# Mutating an antibody Fv against a Gp49-like protein

The target was the phage-derived protein Gp49-like (DUF891) from Blautia.

Target sequence: MKVHSYFSETGRDLIMEYIDSLTEDERIDALSVLECIEKDEFEEIFFKRWEKKIYEVYFRKHNRIFYVTVDKENIYLLHACRKQKNQTEKRIKIL

Starting heavy (HC) and light (LC) variable domains, each numbered sequentially: VH: EVQLVQSGAEVKKPGASVKVSCKASGYTSTLKYAYWVRQAPGQGLEWIGEIFTGDDPPNFNEKFKSRATLTVDTSTSTAYLELSSLRSEDTAVYYCARYSAGTYWGQGTLVTVSS VL: DIQMTQSPSSLSASVGDRVTITCKASQNIYYNLAWFQQKPGKAPKGLIYSADDLDSGVPSRFSGSGSGTDFTLTISSLQPEDFATYYCQQQYDSPWTFGQGTKVEIK

Predicted complex (target, then binder):
């Protein structure tokens, strides 16, 4: 699986900025999850499905990375955040 | 192939506690998430609670929150459920389960609570 | 808590029949539904996750469909080993509640 990050208008990698703001243990878990996706090891990750092509992957109880599957070989990361009560549905509608 | 191997059957008296273990084996991955379910004789499935690895607190079905404790030992890939203040209605088979692109179940642990 | 209601509670069928079991959620769970098979004295076995994805090693005669609040498990041609109780489980919000089960019996 080829993983494409999400960049700001100024070229900043917004997914990696979030990951870099985490504690060392959380960052290791986040990078491990991205590696599992890249290797097609989906049996090693916890995820939820919001739409036919929109998924949410977890690391730790509260941290989320949202992605869309474009085809069988490519995914695009859309957003990374901590879960806020009642915020997930709002984020899916924006995406 | 991932296997979840649970500890053996337990017989307890009312008021006691029980601790059931669930070890992930046959796989090199760290146990990152587990949840617990019970099934009383002749009854359906009842979700008890879930735990992620790390310092995150577990989530419980409110029915069990005051009596249940969930822990994970990442060095041994083993999850634990402890249920205190046992009553006869806690007699059930207790299952651990792992969710990730499908669901893997332990073989179950019969806990019998009788005087 | 999210309530899960299965229909029917039981059914009788013959080998080769097409079997359909439904599950309704009390609120939108999107695609976050799993189906399980359980035989007497055994642990549940995963069949379907994310509404329509097969668990590893599950025969292709099993399929899932639906989203939102209405979900269906279909067995396209019932086999002797498929006589069991089937449960749905929402995997959207804690507690991850189960349906009451559907017992599939030999006719």
């Amino acid at each position: 699986m080829k993983v494409h990050s999400y960049f700001s208008e100024t070229g900043r990698d917004l997914i990696m900025e979030y990951i870099d703001s985490l504690t060392e243990d959380e960052r290791i878990d986040a990078l491990s999850v991205l590696e599992c996706i890249e290797k097609d090891e989906f049996e090693e990750i916890f995820f939820k499905r919001w739409e036919k092509k929109i998924y949410e992957v977890y690391f730790r109880k509260h941290n989320r990375i949202f992605y869309v599957t474009v085809d069988k070989e490519n995914i695009y990361l859309l957003h990374a955040c901590r879960k806020q009560k009642n915020q997930t549905e709002k984020r899916i509608k924006i995406l | 192939e991932v296997q979840l191997v649970q500890s053996g059957a337990e017989v307890k008296k009312p008021g006691a506690s029980v601790k059931v273990s669930c070890k992930a084996s046959g796989y090199t991955s760290t146990l990152k998430y587990a949840y617990w379910v019970r099934q009383a004789p002749g009854q359906g499935l009842e979700w008890i609670g879930e735990i992620f690895t790390g310092d995150d607190p577990p989530n419980f079905n409110e029915k069990f929150k005051s009596r249940a404790t969930l822990t994970v030992d990442t060095s041994t890939s083993t999850a634990y459920l402890e249920l205190s203040s046992l009553r006869s209605e806690d007699t059930a088979v207790y299952y651990c389960a792992r969710y990730s692109a499908g669901t893997y179940w332990g073989q179950g642990t019969l806990v019998t609570v009788s005087s | 808590d999210i309530q899960m209601t299965q229909s029917p509670s039981s059914l009788s069928a013959s080998v080769g029949d097409r079997v359909t079991i439904t599950c309704k959620a009390s609120q939108n769970i999107y695609y976050n539904l799993a189906w399980f098979q359980q035989k007497p004295g055994k642990a549940p076995k995963g069949l379907i996750y994310s509404a329509d994805d097969l668990d590893s090693g599950v025969p292709s005669r099993f399929s899932g469909s639906g989203s939102g609040t209405d979900f269906t498990l279909t067995i396209s041609s019932l086999q002797p080993e498929d006589f069991a109780t089937y449960y749905c489980q929402q995997q959207y919000d804690s507690p991850w509640t189960f349906g009451q089960g559907t017992k599939v019996e030999i006719k």

All structures and binding effects described here were computed, and none was measured.

## Trial 1: HC G54S, HC D56R, LC Y31R

Relative to the starting design, these mutations greatly weakened the predicted association. LC Tyr31, in CDR-L1, had packed against target Arg49, Trp50 and Glu51. In CDR-H2, HC Gly54 had grazed target Arg60, and HC Asp56 had hydrogen-bonded to the backbone of target Lys61. The variant could not be placed reliably. Both new arginines may have faced like charges, but no single mutation could be blamed.

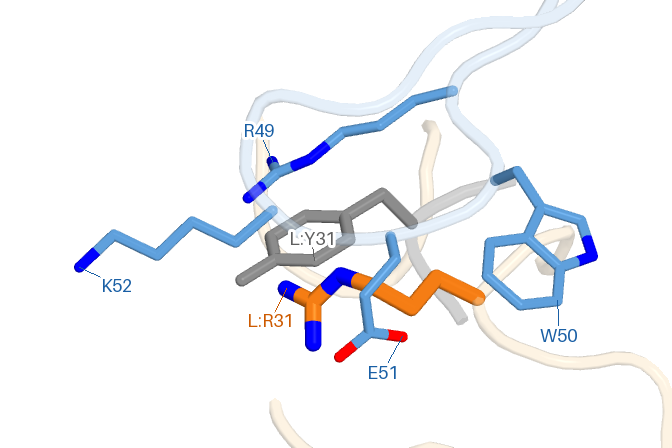
LC Y31R beside target Arg49, Trp50, Glu51 and Lys52, with the old side chain gray, the new one orange and target residues blue. Throughout, dashed lines are the polar contacts of just the one model drawn; a bond that most other predictions lack is treated as absent in the text.

## Trial 2: LC Y31E

The LC Y31E mutation severely compromised predicted affinity, leaving no dependable pose. Glutamate might in principle have paired with target Arg49, but it lacked the broad ring that had lain against Arg49, Trp50 and Glu51. That packing probably mattered more than charge.

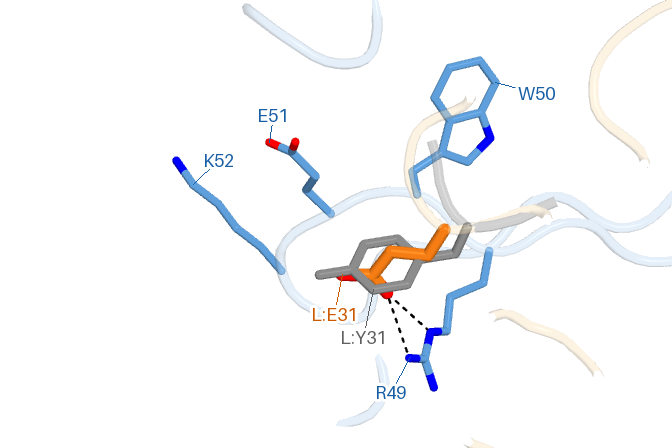
LC Y31E with target Arg49, Trp50, Glu51 and Lys52.

## Trial 3: HC Y99D, LC Y31T, LC N32G

This variant's modelled binding fell far short of the working design's, and its pose was uncertain. HC Tyr99, in CDR-H3, had packed on target Phe46 and hydrogen-bonded to the Phe47 backbone. LC Asn32 had rested against target Lys48 and bonded to the Arg49 backbone. With LC Tyr31 also replaced, much of the grip on this target strand was probably stripped away at once.

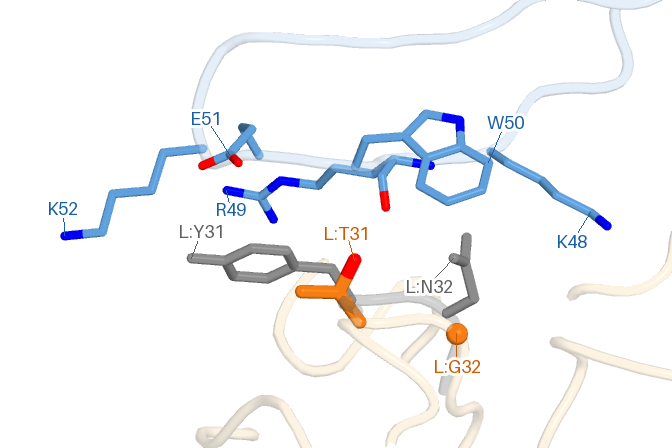
LC Y31T and N32G, laid onto the earlier design's pose, with target Lys48 through Lys52.

## Trial 4: HC D56K, HC A101L, LC Y30H

Judged against the working design, these mutations conferred essentially no change in predicted binding. HC Leu101 packed on target Phe42, Glu43 and Phe47, as alanine had. LC His30 stayed against target Trp50 and bonded to its backbone, but lost the tyrosine's hydrogen bond to Glu89. HC Lys56 left target Lys61 for His62, and neighboring CDR-H2 residues also released Lys61, while HC Asp55 met target Arg60. Gains and losses may have cancelled, and the mutations were not kept.

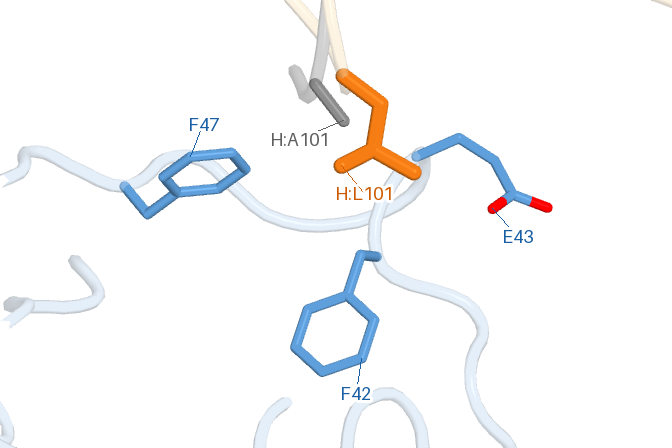
HC A101L with target Phe42, Glu43 and Phe47.

## Trial 5: HC S100D

For HC S100D, the computation gave weaker binding. This CDR-H3 serine had packed on target Glu43 and hydrogen-bonded to its backbone. With aspartate, no reliable pose emerged, plausibly because a carboxylate was unwelcome beside target Glu43 and Glu44.

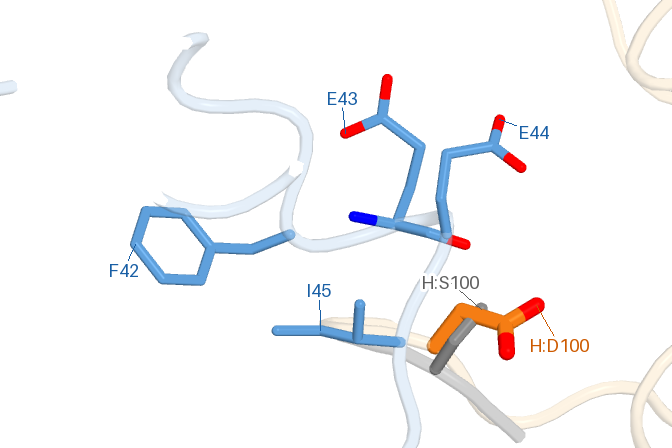
HC S100D with target Phe42, Glu43, Glu44 and Ile45.

## Trial 6: HC S100D, LC Y31S, LC S56K

Relative to the working design, this combination sharply weakened the predicted association and left the pose unresolved. LC Ser56, in CDR-L2, had only brushed target Glu43. Any attraction a lysine offered there evidently could not offset the aspartate at HC 100 and the missing ring at LC 31.

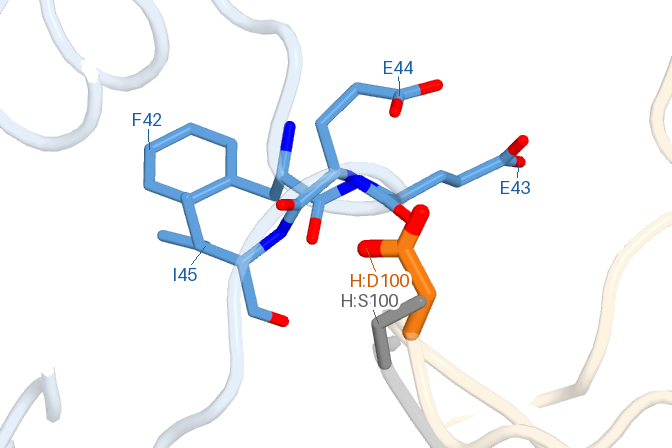
HC S100D, laid onto the earlier design's pose, with target Phe42 through Ile45.

## Trial 7: LC Y31H

The LC Y31H mutation badly compromised predicted affinity, again without a trustworthy pose. Histidine is aromatic, but smaller and more polar than tyrosine. Together with the glutamate result, this suggested that the surface formed by target Arg49, Trp50 and Glu51 needed the larger tyrosine ring.

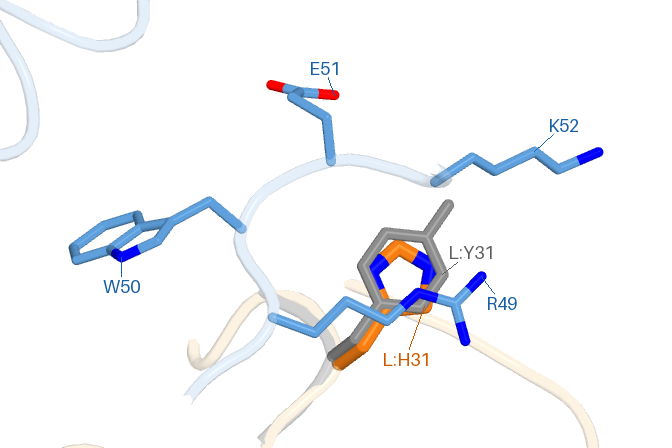
LC Y31H with target Arg49, Trp50, Glu51 and Lys52.

## Trial 8: LC Q91Y

The LC Q91Y variant's modelled binding paralleled that of the working design, which was retained. In CDR-L3, the glutamine had skimmed target Lys48, and tyrosine only skimmed Phe47 as well. Meanwhile HC Tyr99 lost its bond to the target Phe47 backbone, and HC Ala101 its packing on Glu43. The extra bulk apparently bought little.

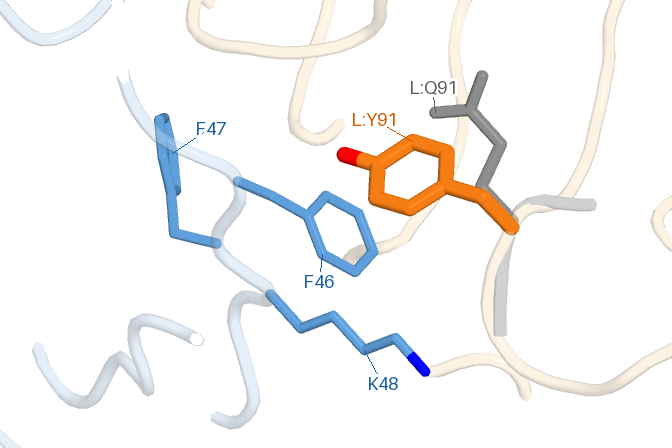
LC Q91Y with target Phe46, Phe47 and Lys48.

## Trial 9: HC F52M

Judged against the working design, HC F52M conferred improved predicted binding and was carried forward. The CDR-H2 phenylalanine had packed on target Phe46, Arg60 and Lys61, whereas methionine kept only Phe46. Hydrogen bonds from HC Ser29 to target Glu44, and from HC Pro57 and Asn59 to target Lys61, also disappeared. These losses did not explain the gain, though a flexible side chain may have fitted more comfortably than a rigid ring.

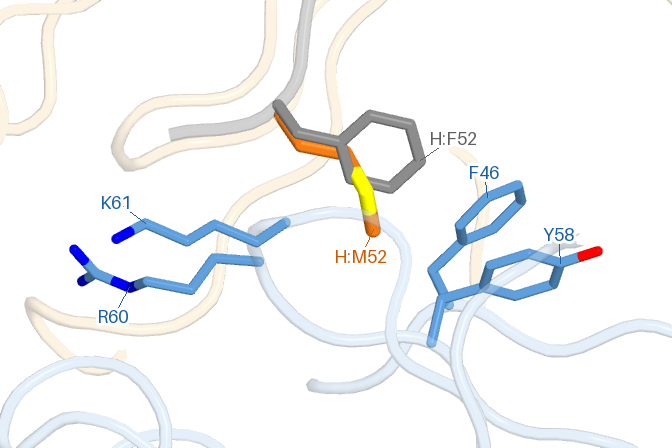
HC F52M with target Phe46, Tyr58, Arg60 and Lys61.

## Trial 10: HC A101F

The calculation for HC A101F indicated weaker binding. Phenylalanine kept the packing on target Phe42 and Phe47 and reached Ile45, but lost the alanine's backbone hydrogen bond with Phe42. HC Ser100 switched its bond from the target Glu43 backbone to that of Phe42, and HC Asp56 released target Lys61. Since leucine had been tolerated in trial 4, alongside other mutations, the larger, rigid ring may have exceeded the available room.

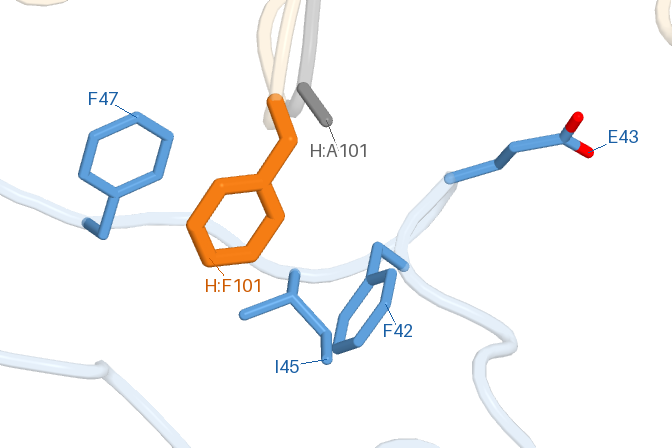
HC A101F with target Phe42, Glu43, Ile45 and Phe47.

## Trial 11: HC G54Y, HC D55E, LC D52W

Relative to the working design, these mutations weakened the predicted association. HC Tyr54 added packing on target Asp29 and Arg60. HC Glu55 bonded to target His62 in place of the aspartate's salt bridge with Lys61. In CDR-L2, LC Trp52 packed on target Lys52 and gave up a salt bridge with Arg49, which LC Asp53 took over. The original charge pairs may have been worth more than the new packing, although the effects could not be separated.

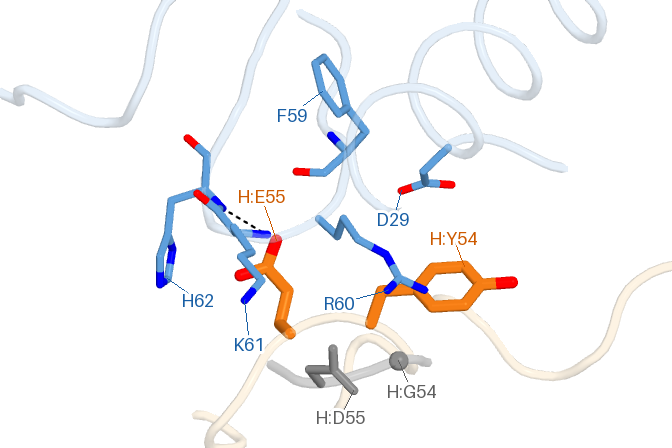
HC D55E and G54Y, with the old binder laid onto the new pose, near target Asp29 and Phe59 through His62.

## Trial 12: HC D56Y

The HC D56Y mutation drastically compromised predicted affinity, and no credible pose remained. The aspartate had hydrogen-bonded to the target Lys61 backbone. Lysine had been accommodated here in trial 4, albeit with other changes, so a bulky ring against this target loop was a likelier problem than the lost negative charge.

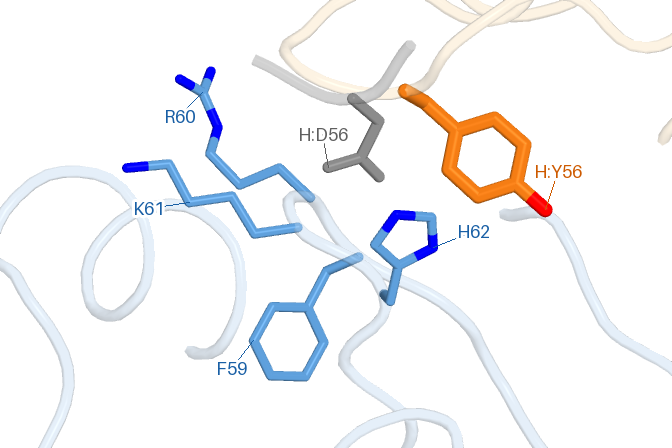
HC D56Y with target Phe59, Arg60, Lys61 and His62.

## Trial 13: LC Y49Q

The LC Y49Q variant underperformed the working design in modelled binding. This framework tyrosine had packed on target Phe47, while glutamine made no lasting contact. The aromatic pairing probably contributed, despite lying outside the CDRs.

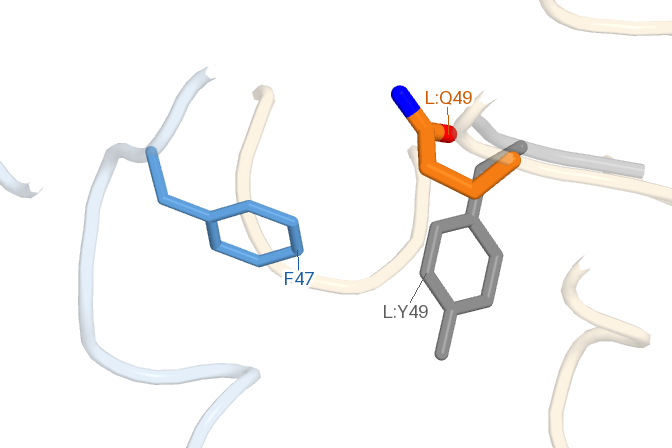
LC Y49Q with target Phe47.

## Trial 14: HC T30V

Judged against the working design, HC T30V conferred no appreciable change in predicted binding and was set aside. Neither threonine nor the similarly sized valine engaged the target steadily from this CDR-H1 position. A new salt bridge between HC Lys32 and target Asp29 brought no evident benefit.

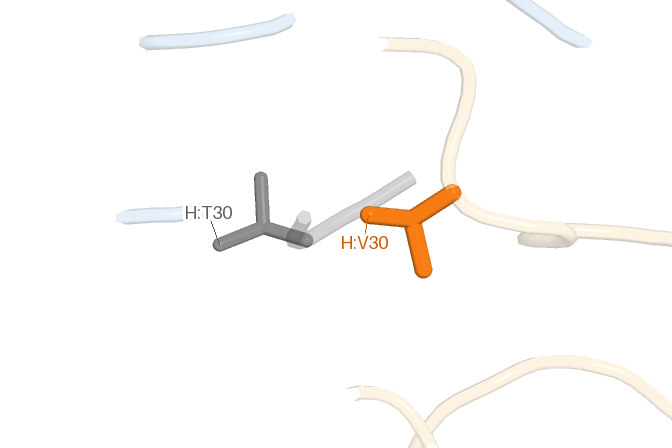
HC T30V, with the old binder laid onto the new pose and no target residue close enough to draw.

## Trial 15: HC Y33W

Computed binding for HC Y33W was practically unaltered, so tyrosine stayed. Tryptophan preserved the packing on target Phe46 and extended to Ile45, suggesting that this CDR-H1 site had room for a larger ring but little use for one.

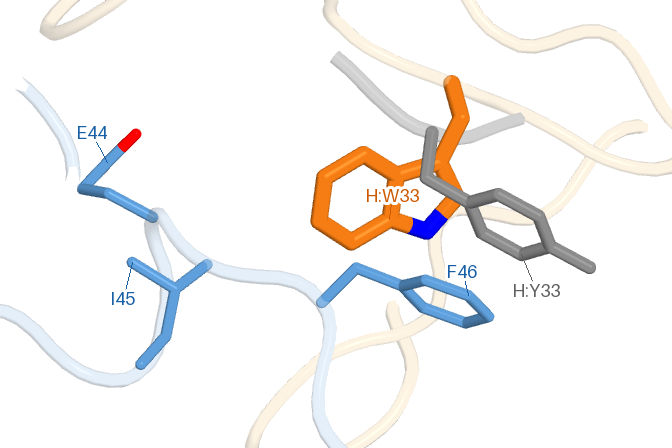
HC Y33W with target Glu44, Ile45 and Phe46.

## Trial 16: HC S100G

Relative to the working design, HC S100G strengthened the predicted association and was adopted. Glycine gave up the serine's packing and hydrogen bond at target Glu43, and only lightly touched Phe42, Glu43, Ile45 and Phe47. The contacts alone did not account for the gain. Given the aspartate result, this tight, acidic spot may have suited a minimal, uncharged residue that let CDR-H3 settle.

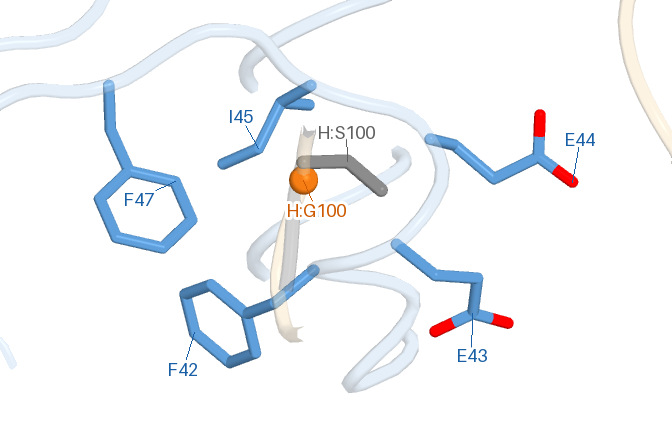
HC S100G with target Phe42, Glu43, Glu44, Ile45 and Phe47.

## Trial 17: HC Y33P, HC T53V, LC Y92F

Together these mutations boosted predicted affinity, and all were kept. HC Pro33 still packed on target Phe46, and HC Val53, like threonine, merely grazed target Arg60. LC Phe92 retained the backbone hydrogen bond to target Lys48 and the packing on Trp50, neither of which needed a hydroxyl.

Elsewhere, HC Ser29 gained packing and a hydrogen bond at target Glu44, and HC Leu31 met target Asp29. HC Met52 left target Phe46, HC Arg98 lost its salt bridge with target Glu44, and HC Ala101 lost its bond to target Phe42. Proline may have reshaped CDR-H1, but no mutation could be credited individually.

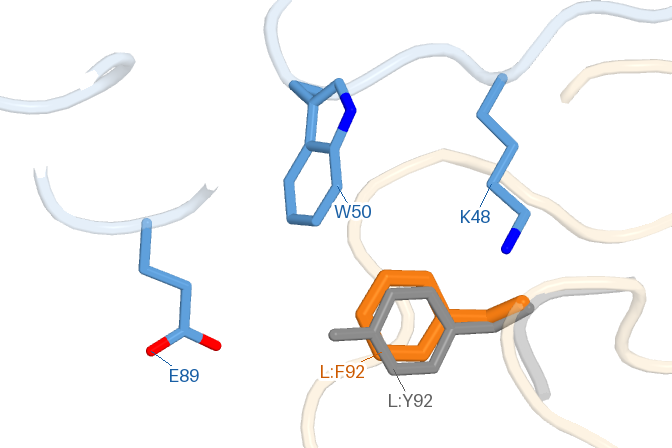
LC Y92F with target Lys48, Trp50 and Glu89.

## The final design

The best design carried HC Y33P, F52M, T53V and S100G with LC Y92F. Its predicted binding was far better than at the start, and its interface was modelled with confidence.

Final sequence: VH: EVQLVQSGAEVKKPGASVKVSCKASGYTSTLKPAYWVRQAPGQGLEWIGEIMVGDDPPNFNEKFKSRATLTVDTSTSTAYLELSSLRSEDTAVYYCARYGAGTYWGQGTLVTVSS VL: DIQMTQSPSSLSASVGDRVTITCKASQNIYYNLAWFQQKPGKAPKGLIYSADDLDSGVPSRFSGSGSGTDFTLTISSLQPEDFATYYCQQQFDSPWTFGQGTKVEIK

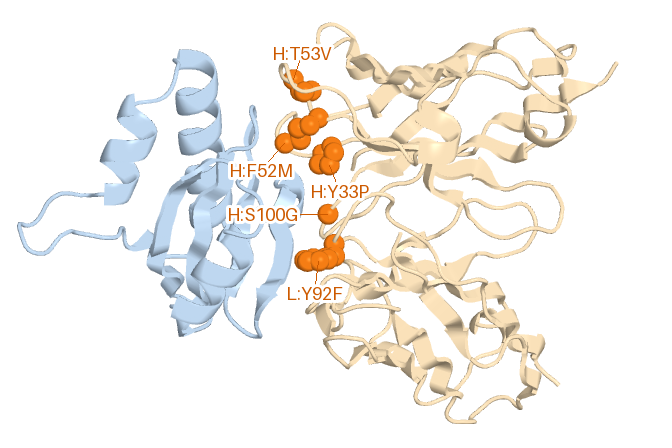
The final complex, with the target pale blue, the binder pale orange and side chains that differ from the start as orange spheres.

## What the target wanted from a binder

The predictions favored aromatic packing and backbone hydrogen bonds along the target strand from Phe46 to Glu51. LC Tyr31, against target Arg49, Trp50 and Glu51, tolerated none of the replacements tried, and LC 49 preferred its ring against target Phe47. HC Tyr99 and LC Trp96 covered target Phe46, LC Tyr30 and Phe92 covered Trp50, and LC Asn32 bonded to the Arg49 backbone, although these contributions were not isolated.

At the edges, the best model kept aspartates at LC 52, facing target Arg49, and at HC 55 and 56, facing target Lys61. Near target Phe42 and Glu43, the predictions favored small residues: glycine at HC 100 and alanine at HC 101. They also preferred methionine to phenylalanine at HC 52.

The changes to avoid were replacing LC Tyr31 or Tyr49, placing an acid at HC 100, and putting large rings at HC 56 or 101. Extra contacts alone did not reliably improve predicted binding.